Engineer: The target is an ArsR family transcriptional regulator from the Terrabacteria group: MTAQLELVETFAALGDPVRQLIVERLAEGDATVNELAALFPISLQAVSRHIKVLEAAGVVSRSRVAQSRPVHLEAASLIRTADWLEAHRLRLESRYERLDAVLEELKES

The starting antibody Fv, numbered sequentially along each chain, is: VH: EVQLVESGGGLVQPGGSLRLSCAASGFTFSTKAMNWVRQAPGKGLEWVSWIFGNGGLIYYADSVKGRFTISRDNAKNSLSLQMNSLRDEDTAVYYCARDDVYKPHPMMDVWGQGTTVTVSS VL: DIQMTQSPSSVSASVGDRVTITCRASQGISNRLAWYQQKPGKAPKFLIYAASILASGVPSRFSGSGSGTDFTLTISSLQPEDFATYYCLQLDSTPLTFGGGTKVEIK

This is the structural model for those sequences.
Amino acid sequence: MTAQLELVETFAALGDPVRQLIVERLAEGDATVNELAALFPISLQAVSRHIKVLEAAGVVSRSRVAQSRPVHLEAASLIRTADWLEAHRLRLESRYERLDAVLEELKES
Amino acid sequence: EVQLVESGGGLVQPGGSLRLSCAASGFTFSTKAMNWVRQAPGKGLEWVSWIFGNGGLIYYADSVKGRFTISRDNAKNSLSLQMNSLRDEDTAVYYCARDDVYKPHPMMDVWGQGTTVTVSS
Amino acid sequence: DIQMTQSPSSVSASVGDRVTITCRASQGISNRLAWYQQKPGKAPKFLIYAASILASGVPSRFSGSGSGTDFTLTISSLQPEDFATYYCLQLDSTPLTFGGGTKVEIK
């Protein structure tokens, strides 16, 4: 999967309030599907579907060796998303800095 | 000790508005999901609304969707229910109730004493 | 929506009797069921969660069982302070729904 497609899939996966709260919980440490389901008044099956969406996008992974198969947050996908957002913020900030410089020059004239 | 205290009930005409409050103490409020539950005179319990600990997820009963708004202020340990377009059938005692997310599913483990809302013409 | 059918609607019993209350869910809810006790003029009191686990401070004469769709609350030896209305609550999915209640009356 190309880096651009991974980024689009990560944003789509994070575009849901339940999935965002799952990610927030997993930032504190791994959790089983049952532990994640306990946070919400929705069925275990609904939570499991959210986790599958996150897994398909590479946002989370499941342990293959533990019987409970804990869900783990994958930092790499989050880092790529954060870097994309930061790059655009810095680009915008740079444009404002150039505008400020032009405005100061005009005041002197 | 863990306490929930509701306030803001009263008499209101149909179509009117009322804002209920629930003051929480004795626990870390921001980590607990909260519910409103109501009970019409002589009737059973009816769930009204639920809000996640950080306020990021909300559910409503169909009977109140679009008319009621649940909110919370975690800095003030306060839960609120804004009730608009009130109807006769909204007459009830309103309880706030805490979920204990330590257990494997949400549950209403602590309840307030209730505040009474009467909607009559 | 998940409907909770609670029965009986009332029961008259003597101190010392065994009382059994049932709830049936309209679809499977695994063990995501709680029981509450409510006395007149008071807020509900939390009794049982996960269908069978007693809340802290609840007397051992109370017990719960069931999974899926059929659940029971049993009071093994009814005491005078147990006269109340009892409600089940499904916690599987919104809208959260209570049973209609069972009023337990002491003869």

Analyst: All structures and binding effects here are computed, and only experiments could confirm them.

Engineer: What happens with heavy valine 101 to methionine plus light leucine 96 to tryptophan?

Analyst: The pair is predicted to weaken binding sharply. In the starting design, heavy Val101 only grazes target Leu39, and light Leu96 only grazes target Pro41. The mutant has no reliable bound structure. The larger side chains may crowd the interface, but their effects cannot be separated.

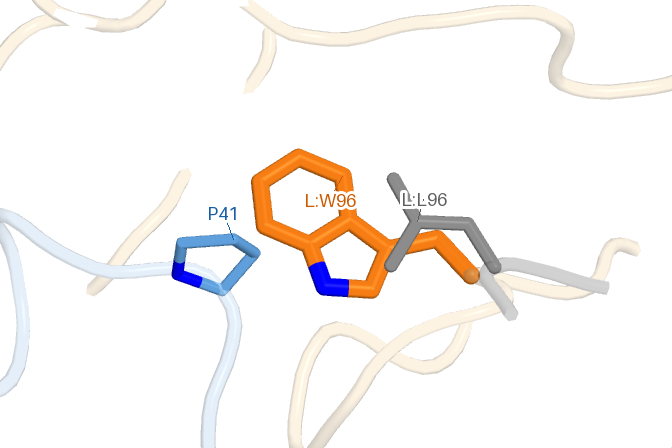
Light leucine 96 to tryptophan near target Pro41, with the old side chain gray, the new one orange and the target blue. Dashes in these pictures mark polar contacts in a single prediction; the description keeps to bonds found in a majority of the models.

Engineer: How about heavy phenylalanine 52 to leucine, heavy leucine 57 to valine and light threonine 94 to isoleucine?

Analyst: The modelled interaction gets much weaker. Heavy Phe52 rests on target Leu21, heavy Leu57 covers target Pro17, Val18, Leu21 and Phe40, and light Thr94 shares a backbone hydrogen bond with target Pro41. The mutant cannot be placed with confidence, perhaps because the smaller heavy side chains leave that hydrophobic patch underfilled.

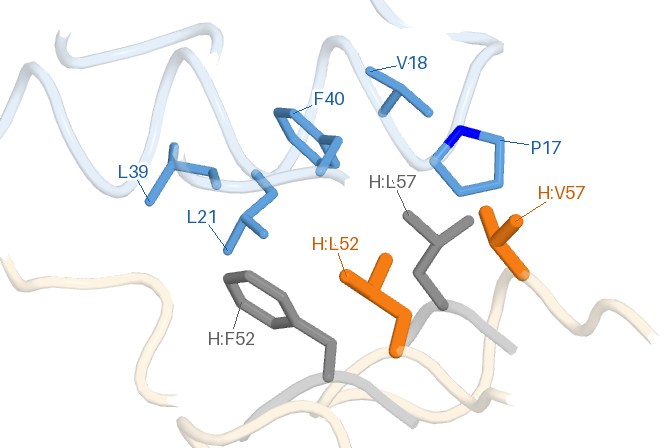
Heavy leucine 57 to valine and phenylalanine 52 to leucine, with target Pro17, Val18, Leu21 and Phe40.

Engineer: And heavy leucine 57 to aspartate alone?

Analyst: That is predicted to be strongly deleterious. Leucine suits the nonpolar patch around target Val18 and Leu21, whereas aspartate gives no dependable complex. Burying a charge there probably costs hydration without supplying a polar partner.

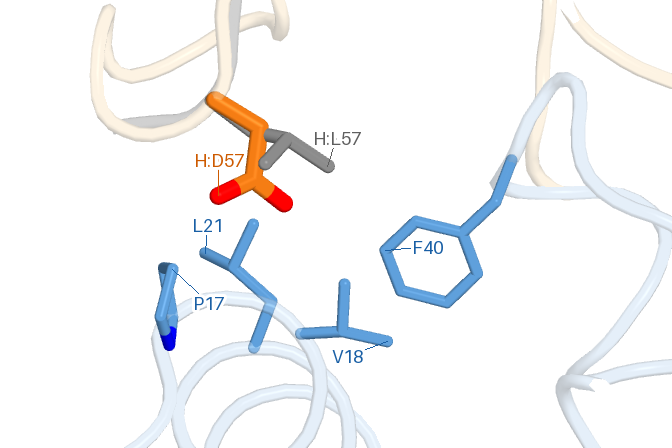
Heavy leucine 57 to aspartate, overlaid on the parent pose beside target Pro17, Val18, Leu21 and Phe40.

Engineer: What does heavy tyrosine 59 to histidine do?

Analyst: It is predicted to diminish binding greatly. Heavy Tyr59, in CDR-H2, lies against Pro41 and Ile42 of a target loop. With histidine, the binding arrangement is uncertain. A smaller, more polar ring plausibly covers these nonpolar residues less well.

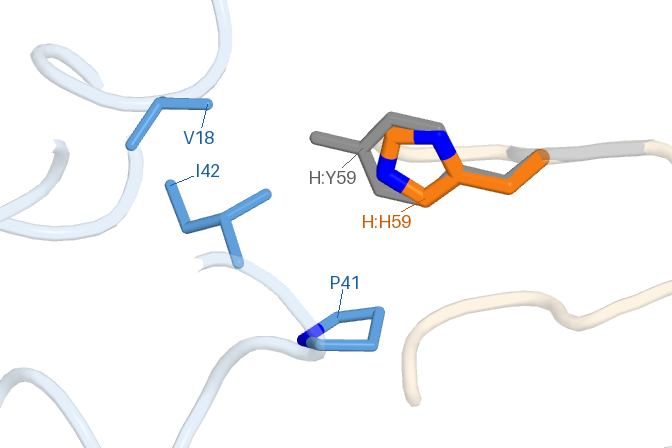
Heavy tyrosine 59 to histidine, overlaid on the parent pose near target Val18, Pro41 and Ile42.

Engineer: What about heavy proline 106 to arginine?

Analyst: This edit is predicted to boost binding. The CDR-H3 proline sits against target Phe40. Arginine keeps that contact, reaches target Pro41 and hydrogen bonds to the Phe40 backbone, while heavy Phe52 also gains contact with Phe40. A long hydrogen bond donor seems to suit this loop, where backbone carbonyls can be accessible. The parent sequence now carries heavy Arg106.

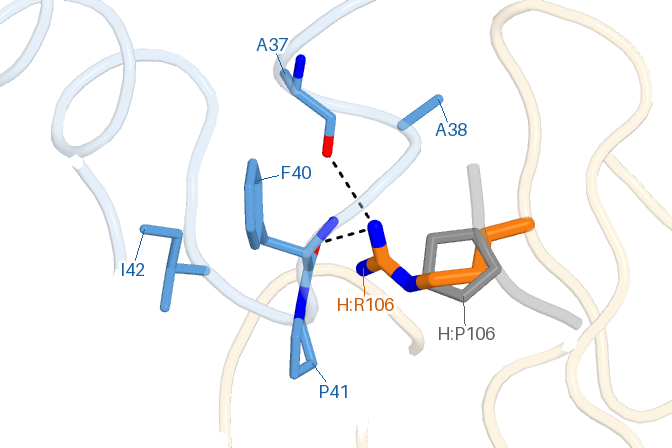
Heavy proline 106 to arginine, with target Ala38, Phe40 and Pro41.

Engineer: On that background, how do heavy tryptophan 50 to leucine, heavy proline 104 to leucine and light serine 93 to histidine fare?

Analyst: Together they are computed to be highly unfavorable. In the parent sequence, heavy Trp50 presses against target Phe40 and Pro41, heavy Pro104 meets target Asn34, and light Ser93 meets target Ile42. No trustworthy pose emerges for the mutant. Losing the broad indole ring could matter, though any of these edits may contribute.

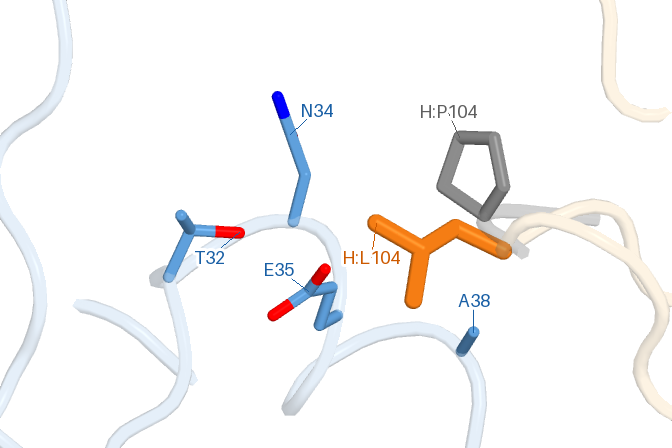
Heavy proline 104 to leucine, overlaid on the parent pose by target Asn34, Glu35 and Ala38.

Engineer: Suppose the edits are heavy histidine 105 to arginine, light aspartate 92 to asparagine and light threonine 94 to valine?

Analyst: The modelled interaction gets weaker. Heavy His105 only brushes target Ala38, while Arg105 packs there and hydrogen bonds to the target Phe40 backbone. However, heavy Arg106 loses its own bond to that backbone and its contact with target Pro41, suggesting that the arginines compete in this mutant. Light Asn92 keeps the backbone bond to target Ser43 but loses the packing, and light Arg32 stops packing against target Leu44. Light Val94 preserves threonine's contacts with target Pro41.

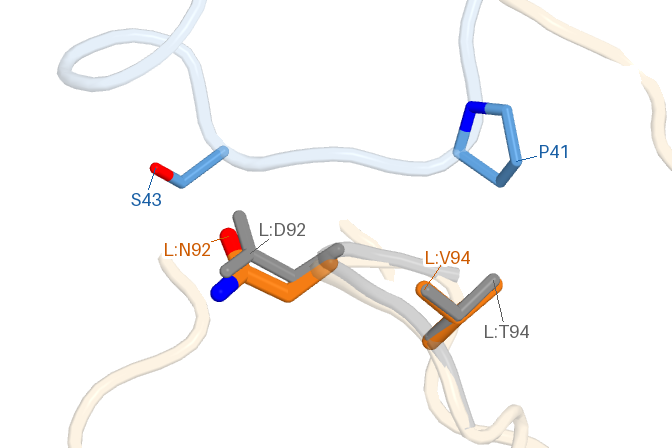
Light aspartate 92 to asparagine and threonine 94 to valine, with target Pro41 and Ser43.

Engineer: How does heavy tyrosine 59 to leucine compare with the parent sequence?

Analyst: It is predicted to weaken binding severely. Tyrosine's packing against target Pro41 and Ile42 gives way to an unresolved interface. Considering histidine too, neither hydrophobicity nor a small ring appears sufficient, so tyrosine's size and shape probably matter.

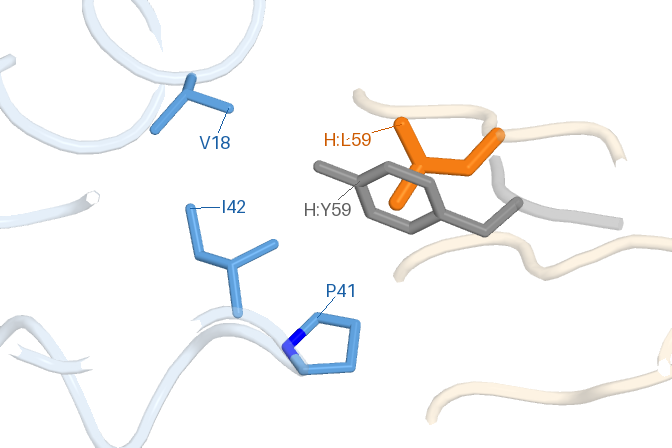
Heavy tyrosine 59 to leucine, near target Val18, Pro41 and Ile42.

Engineer: And light arginine 32 to leucine?

Analyst: The edit is predicted to be very deleterious. Light Arg32, in CDR-L1, leans on target Leu44 in the parent sequence, and the mutant lacks a credible pose. That contact alone does not explain so large an effect, although arginine's reach or charge may be involved.

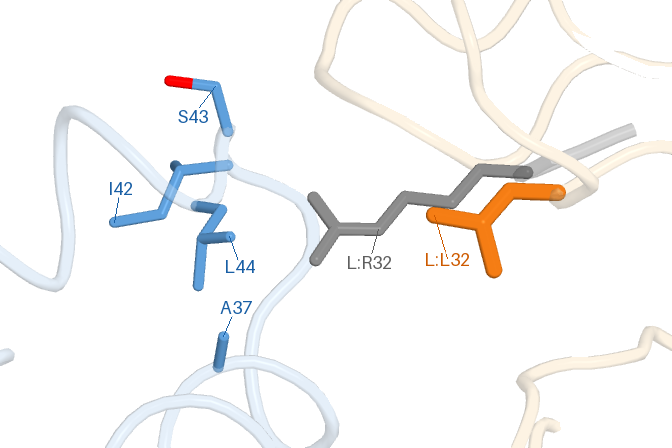
Light arginine 32 to leucine, beside target Ile42, Ser43 and Leu44.

Engineer: What comes of heavy leucine 57 to methionine?

Analyst: The modelled interaction becomes far weaker. Leucine fits against target Pro17, Val18, Leu21 and Phe40, but methionine yields no convincing arrangement despite being nonpolar. The patch appears to prefer leucine's particular length and branching.

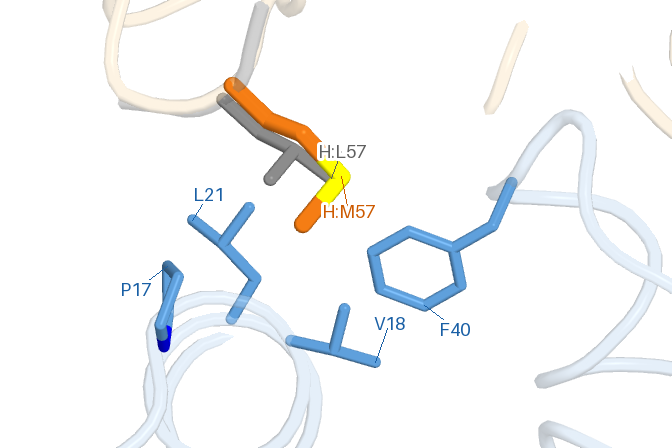
Heavy leucine 57 to methionine, with target Pro17, Val18, Leu21 and Phe40.

Engineer: Consider heavy tryptophan 50 to valine, heavy asparagine 54 to proline and heavy leucine 57 to phenylalanine.

Analyst: That combination is predicted to diminish binding drastically. The new contacts cannot be assigned reliably, but each edit has a possible cost. Valine offers less surface to target Phe40 and Pro41, proline cannot donate asparagine's hydrogen bond to target Glu24, and phenylalanine may overfill leucine's site.

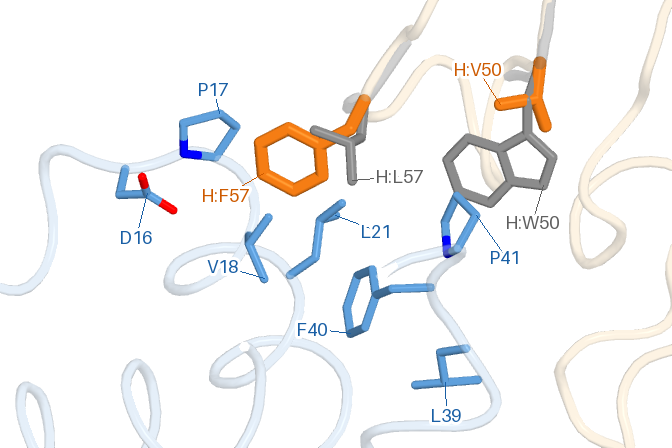
Heavy leucine 57 to phenylalanine and tryptophan 50 to valine, overlaid on the parent pose near target Val18, Leu21, Phe40 and Pro41.

Engineer: What about heavy aspartate 100 to phenylalanine, heavy histidine 105 to arginine and light serine 30 to glutamate?

Analyst: This mutant is predicted to strengthen binding, and all three edits enter the parent sequence. The contacts do not show why. Heavy position 100 has no persistent target contact before or after, and heavy position 105 still only skims target Ala38. Light Glu30 just reaches target Leu44, where serine has no steady contact. No single edit can take the credit.

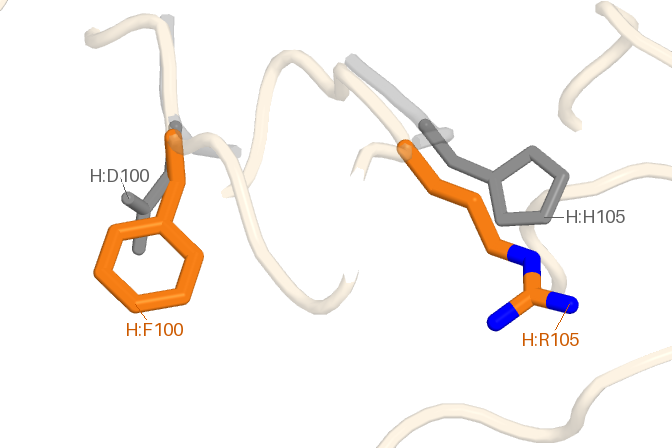
Heavy histidine 105 to arginine and aspartate 100 to phenylalanine, with no target residue close enough to show.

Engineer: From there, what do heavy tyrosine 59 to leucine, light arginine 32 to tyrosine and light serine 93 to asparagine give?

Analyst: They are computed to be strongly unfavorable. In the parent sequence, heavy Tyr59 covers target Pro41 and Ile42, light Arg32 lightly touches target Leu44, and light Ser93 sits against target Ile42 and Ser43. The mutant's placement is unclear. The heavy edit could suffice, given its earlier result alone.

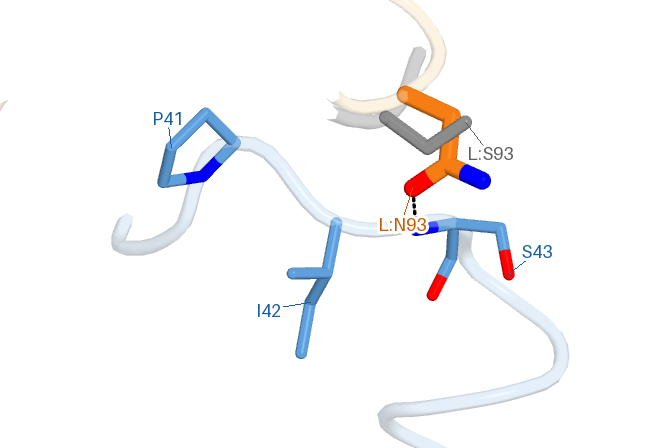
Light serine 93 to asparagine, with target Pro41, Ile42 and Ser43.

Engineer: And heavy arginine 106 to tryptophan with light aspartate 92 to alanine?

Analyst: Binding is predicted to weaken greatly. Heavy Arg106 now hydrogen bonds to the backbone of target Ala38 and Phe40, while light Asp92 has packing and a backbone bond with target Ser43. No reliable complex remains. Tryptophan probably cannot reproduce arginine's bonding, though alanine may also contribute.

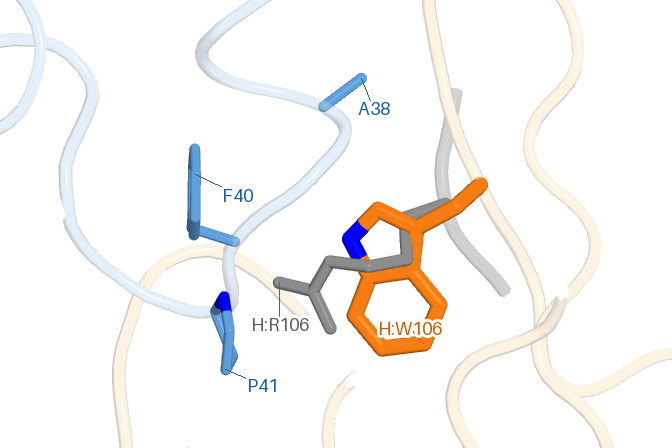
Heavy arginine 106 to tryptophan, near target Ala38, Phe40 and Pro41.

Engineer: How does heavy tryptophan 50 to asparagine do alongside light aspartate 92 to threonine?

Analyst: The pair is predicted to be highly deleterious. The original residues pack against the target loop, heavy Trp50 at Phe40 and Pro41 and light Asp92 at Ser43, but the mutant has no well-defined pose. Every mutant replacing heavy Trp50 fares badly, which suggests its ring matters, although none changes it alone.

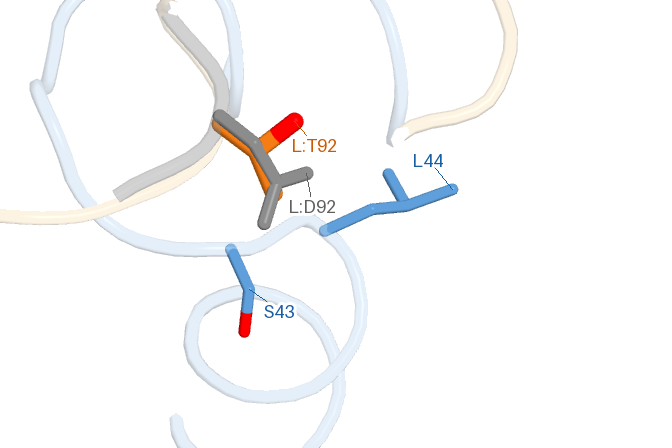
Light aspartate 92 to threonine, overlaid on the parent pose beside target Ser43 and Leu44.

Engineer: What does heavy proline 104 to alanine do?

Analyst: It is predicted to be beneficial, so heavy Ala104 joins the parent sequence. Both residues lie against Asn34 and Glu35 in a target helix, leaving the gain unexplained by contacts. Removing proline's backbone constraint might let CDR-H3 settle more comfortably.

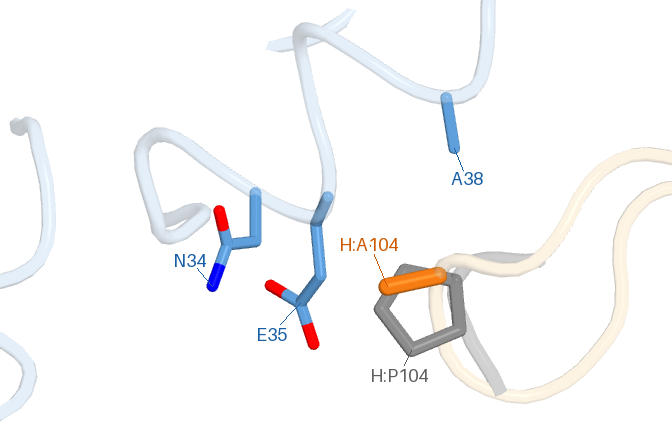
Heavy proline 104 to alanine, with target Asn34, Glu35 and Ala38.

Engineer: How about light glutamate 30 to isoleucine with light threonine 94 to valine?

Analyst: The modelled interaction gets stronger, and both edits are carried forward. Light Ile30 packs against target Leu44, which glutamate only brushes. Light Val94 retains threonine's packing and backbone hydrogen bond with target Pro41. Giving Leu44 a nonpolar partner is a plausible explanation, but neither edit is assessed alone.

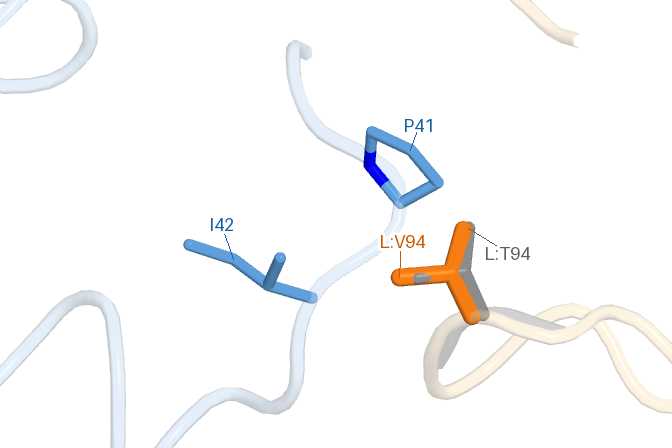
Light threonine 94 to valine, beside target Pro41 and Ile42.

Engineer: And light aspartate 92 to phenylalanine?

Analyst: That is predicted to diminish binding, so the parent sequence keeps aspartate. Phenylalanine still touches target Ser43 but loses the backbone hydrogen bond, and heavy Ala104 loses its packing against target Asn34. The bulky ring may shift the backbones out of alignment.

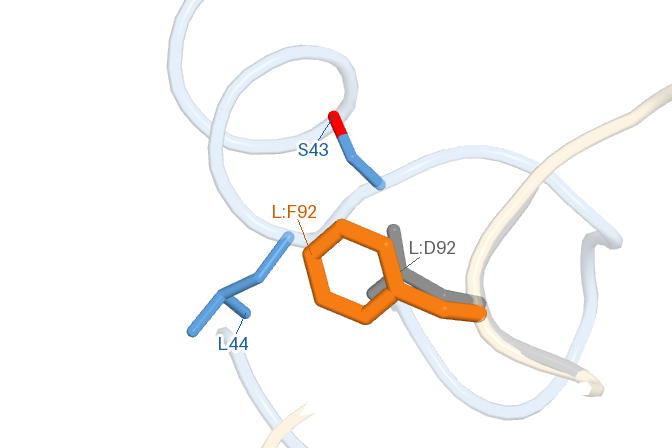
Light aspartate 92 to phenylalanine, with target Ser43 and Leu44.

Engineer: Which design ranks highest overall?

Analyst: The one carrying heavy Phe100, Ala104, Arg105 and Arg106 with light Ile30 and Val94. Its modelled interaction is much stronger than the starting design's, and its interface is predicted with confidence. Its sequence is: VH: EVQLVESGGGLVQPGGSLRLSCAASGFTFSTKAMNWVRQAPGKGLEWVSWIFGNGGLIYYADSVKGRFTISRDNAKNSLSLQMNSLRDEDTAVYYCARDFVYKARRMMDVWGQGTTVTVSS VL: DIQMTQSPSSVSASVGDRVTITCRASQGIINRLAWYQQKPGKAPKFLIYAASILASGVPSRFSGSGSGTDFTLTISSLQPEDFATYYCLQLDSVPLTFGGGTKVEIK

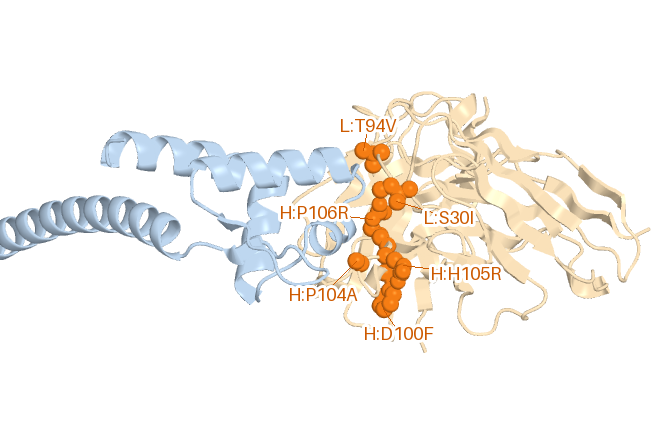
The whole final complex, with the target pale blue, the binder pale orange and side chains that differ from the start as orange spheres.

Engineer: So what does this target want from a binder?

Analyst: The predictions favor closely fitted nonpolar packing. Heavy Leu57 covers target Pro17, Val18, Leu21 and Phe40, with heavy Phe52 alongside. Large aromatics meet the target loop, heavy Trp50 at Pro41 and heavy Tyr59 at Pro41 and Ile42.

They also favor hydrogen bonds to the target's backbone, from the long heavy Arg106 side chain to Ala38 and Phe40, and from the backbones of light Asp92 and Val94 to Ser43 and Pro41, respectively. Around these, polar heavy Asn54 bonds to target Glu24, small heavy Ala104 meets target Asn34 and Glu35, light Ser93 meets target Ile42, and nonpolar light Ile30 covers target Leu44.

Single edits argue against charge or altered shape at heavy 57, smaller side chains at heavy 59, leucine at light 32 and a bulky ring at light 92. Replacing heavy Trp50 or Phe52 also looks unfavorable in the predictions, though that evidence comes only from combined edits.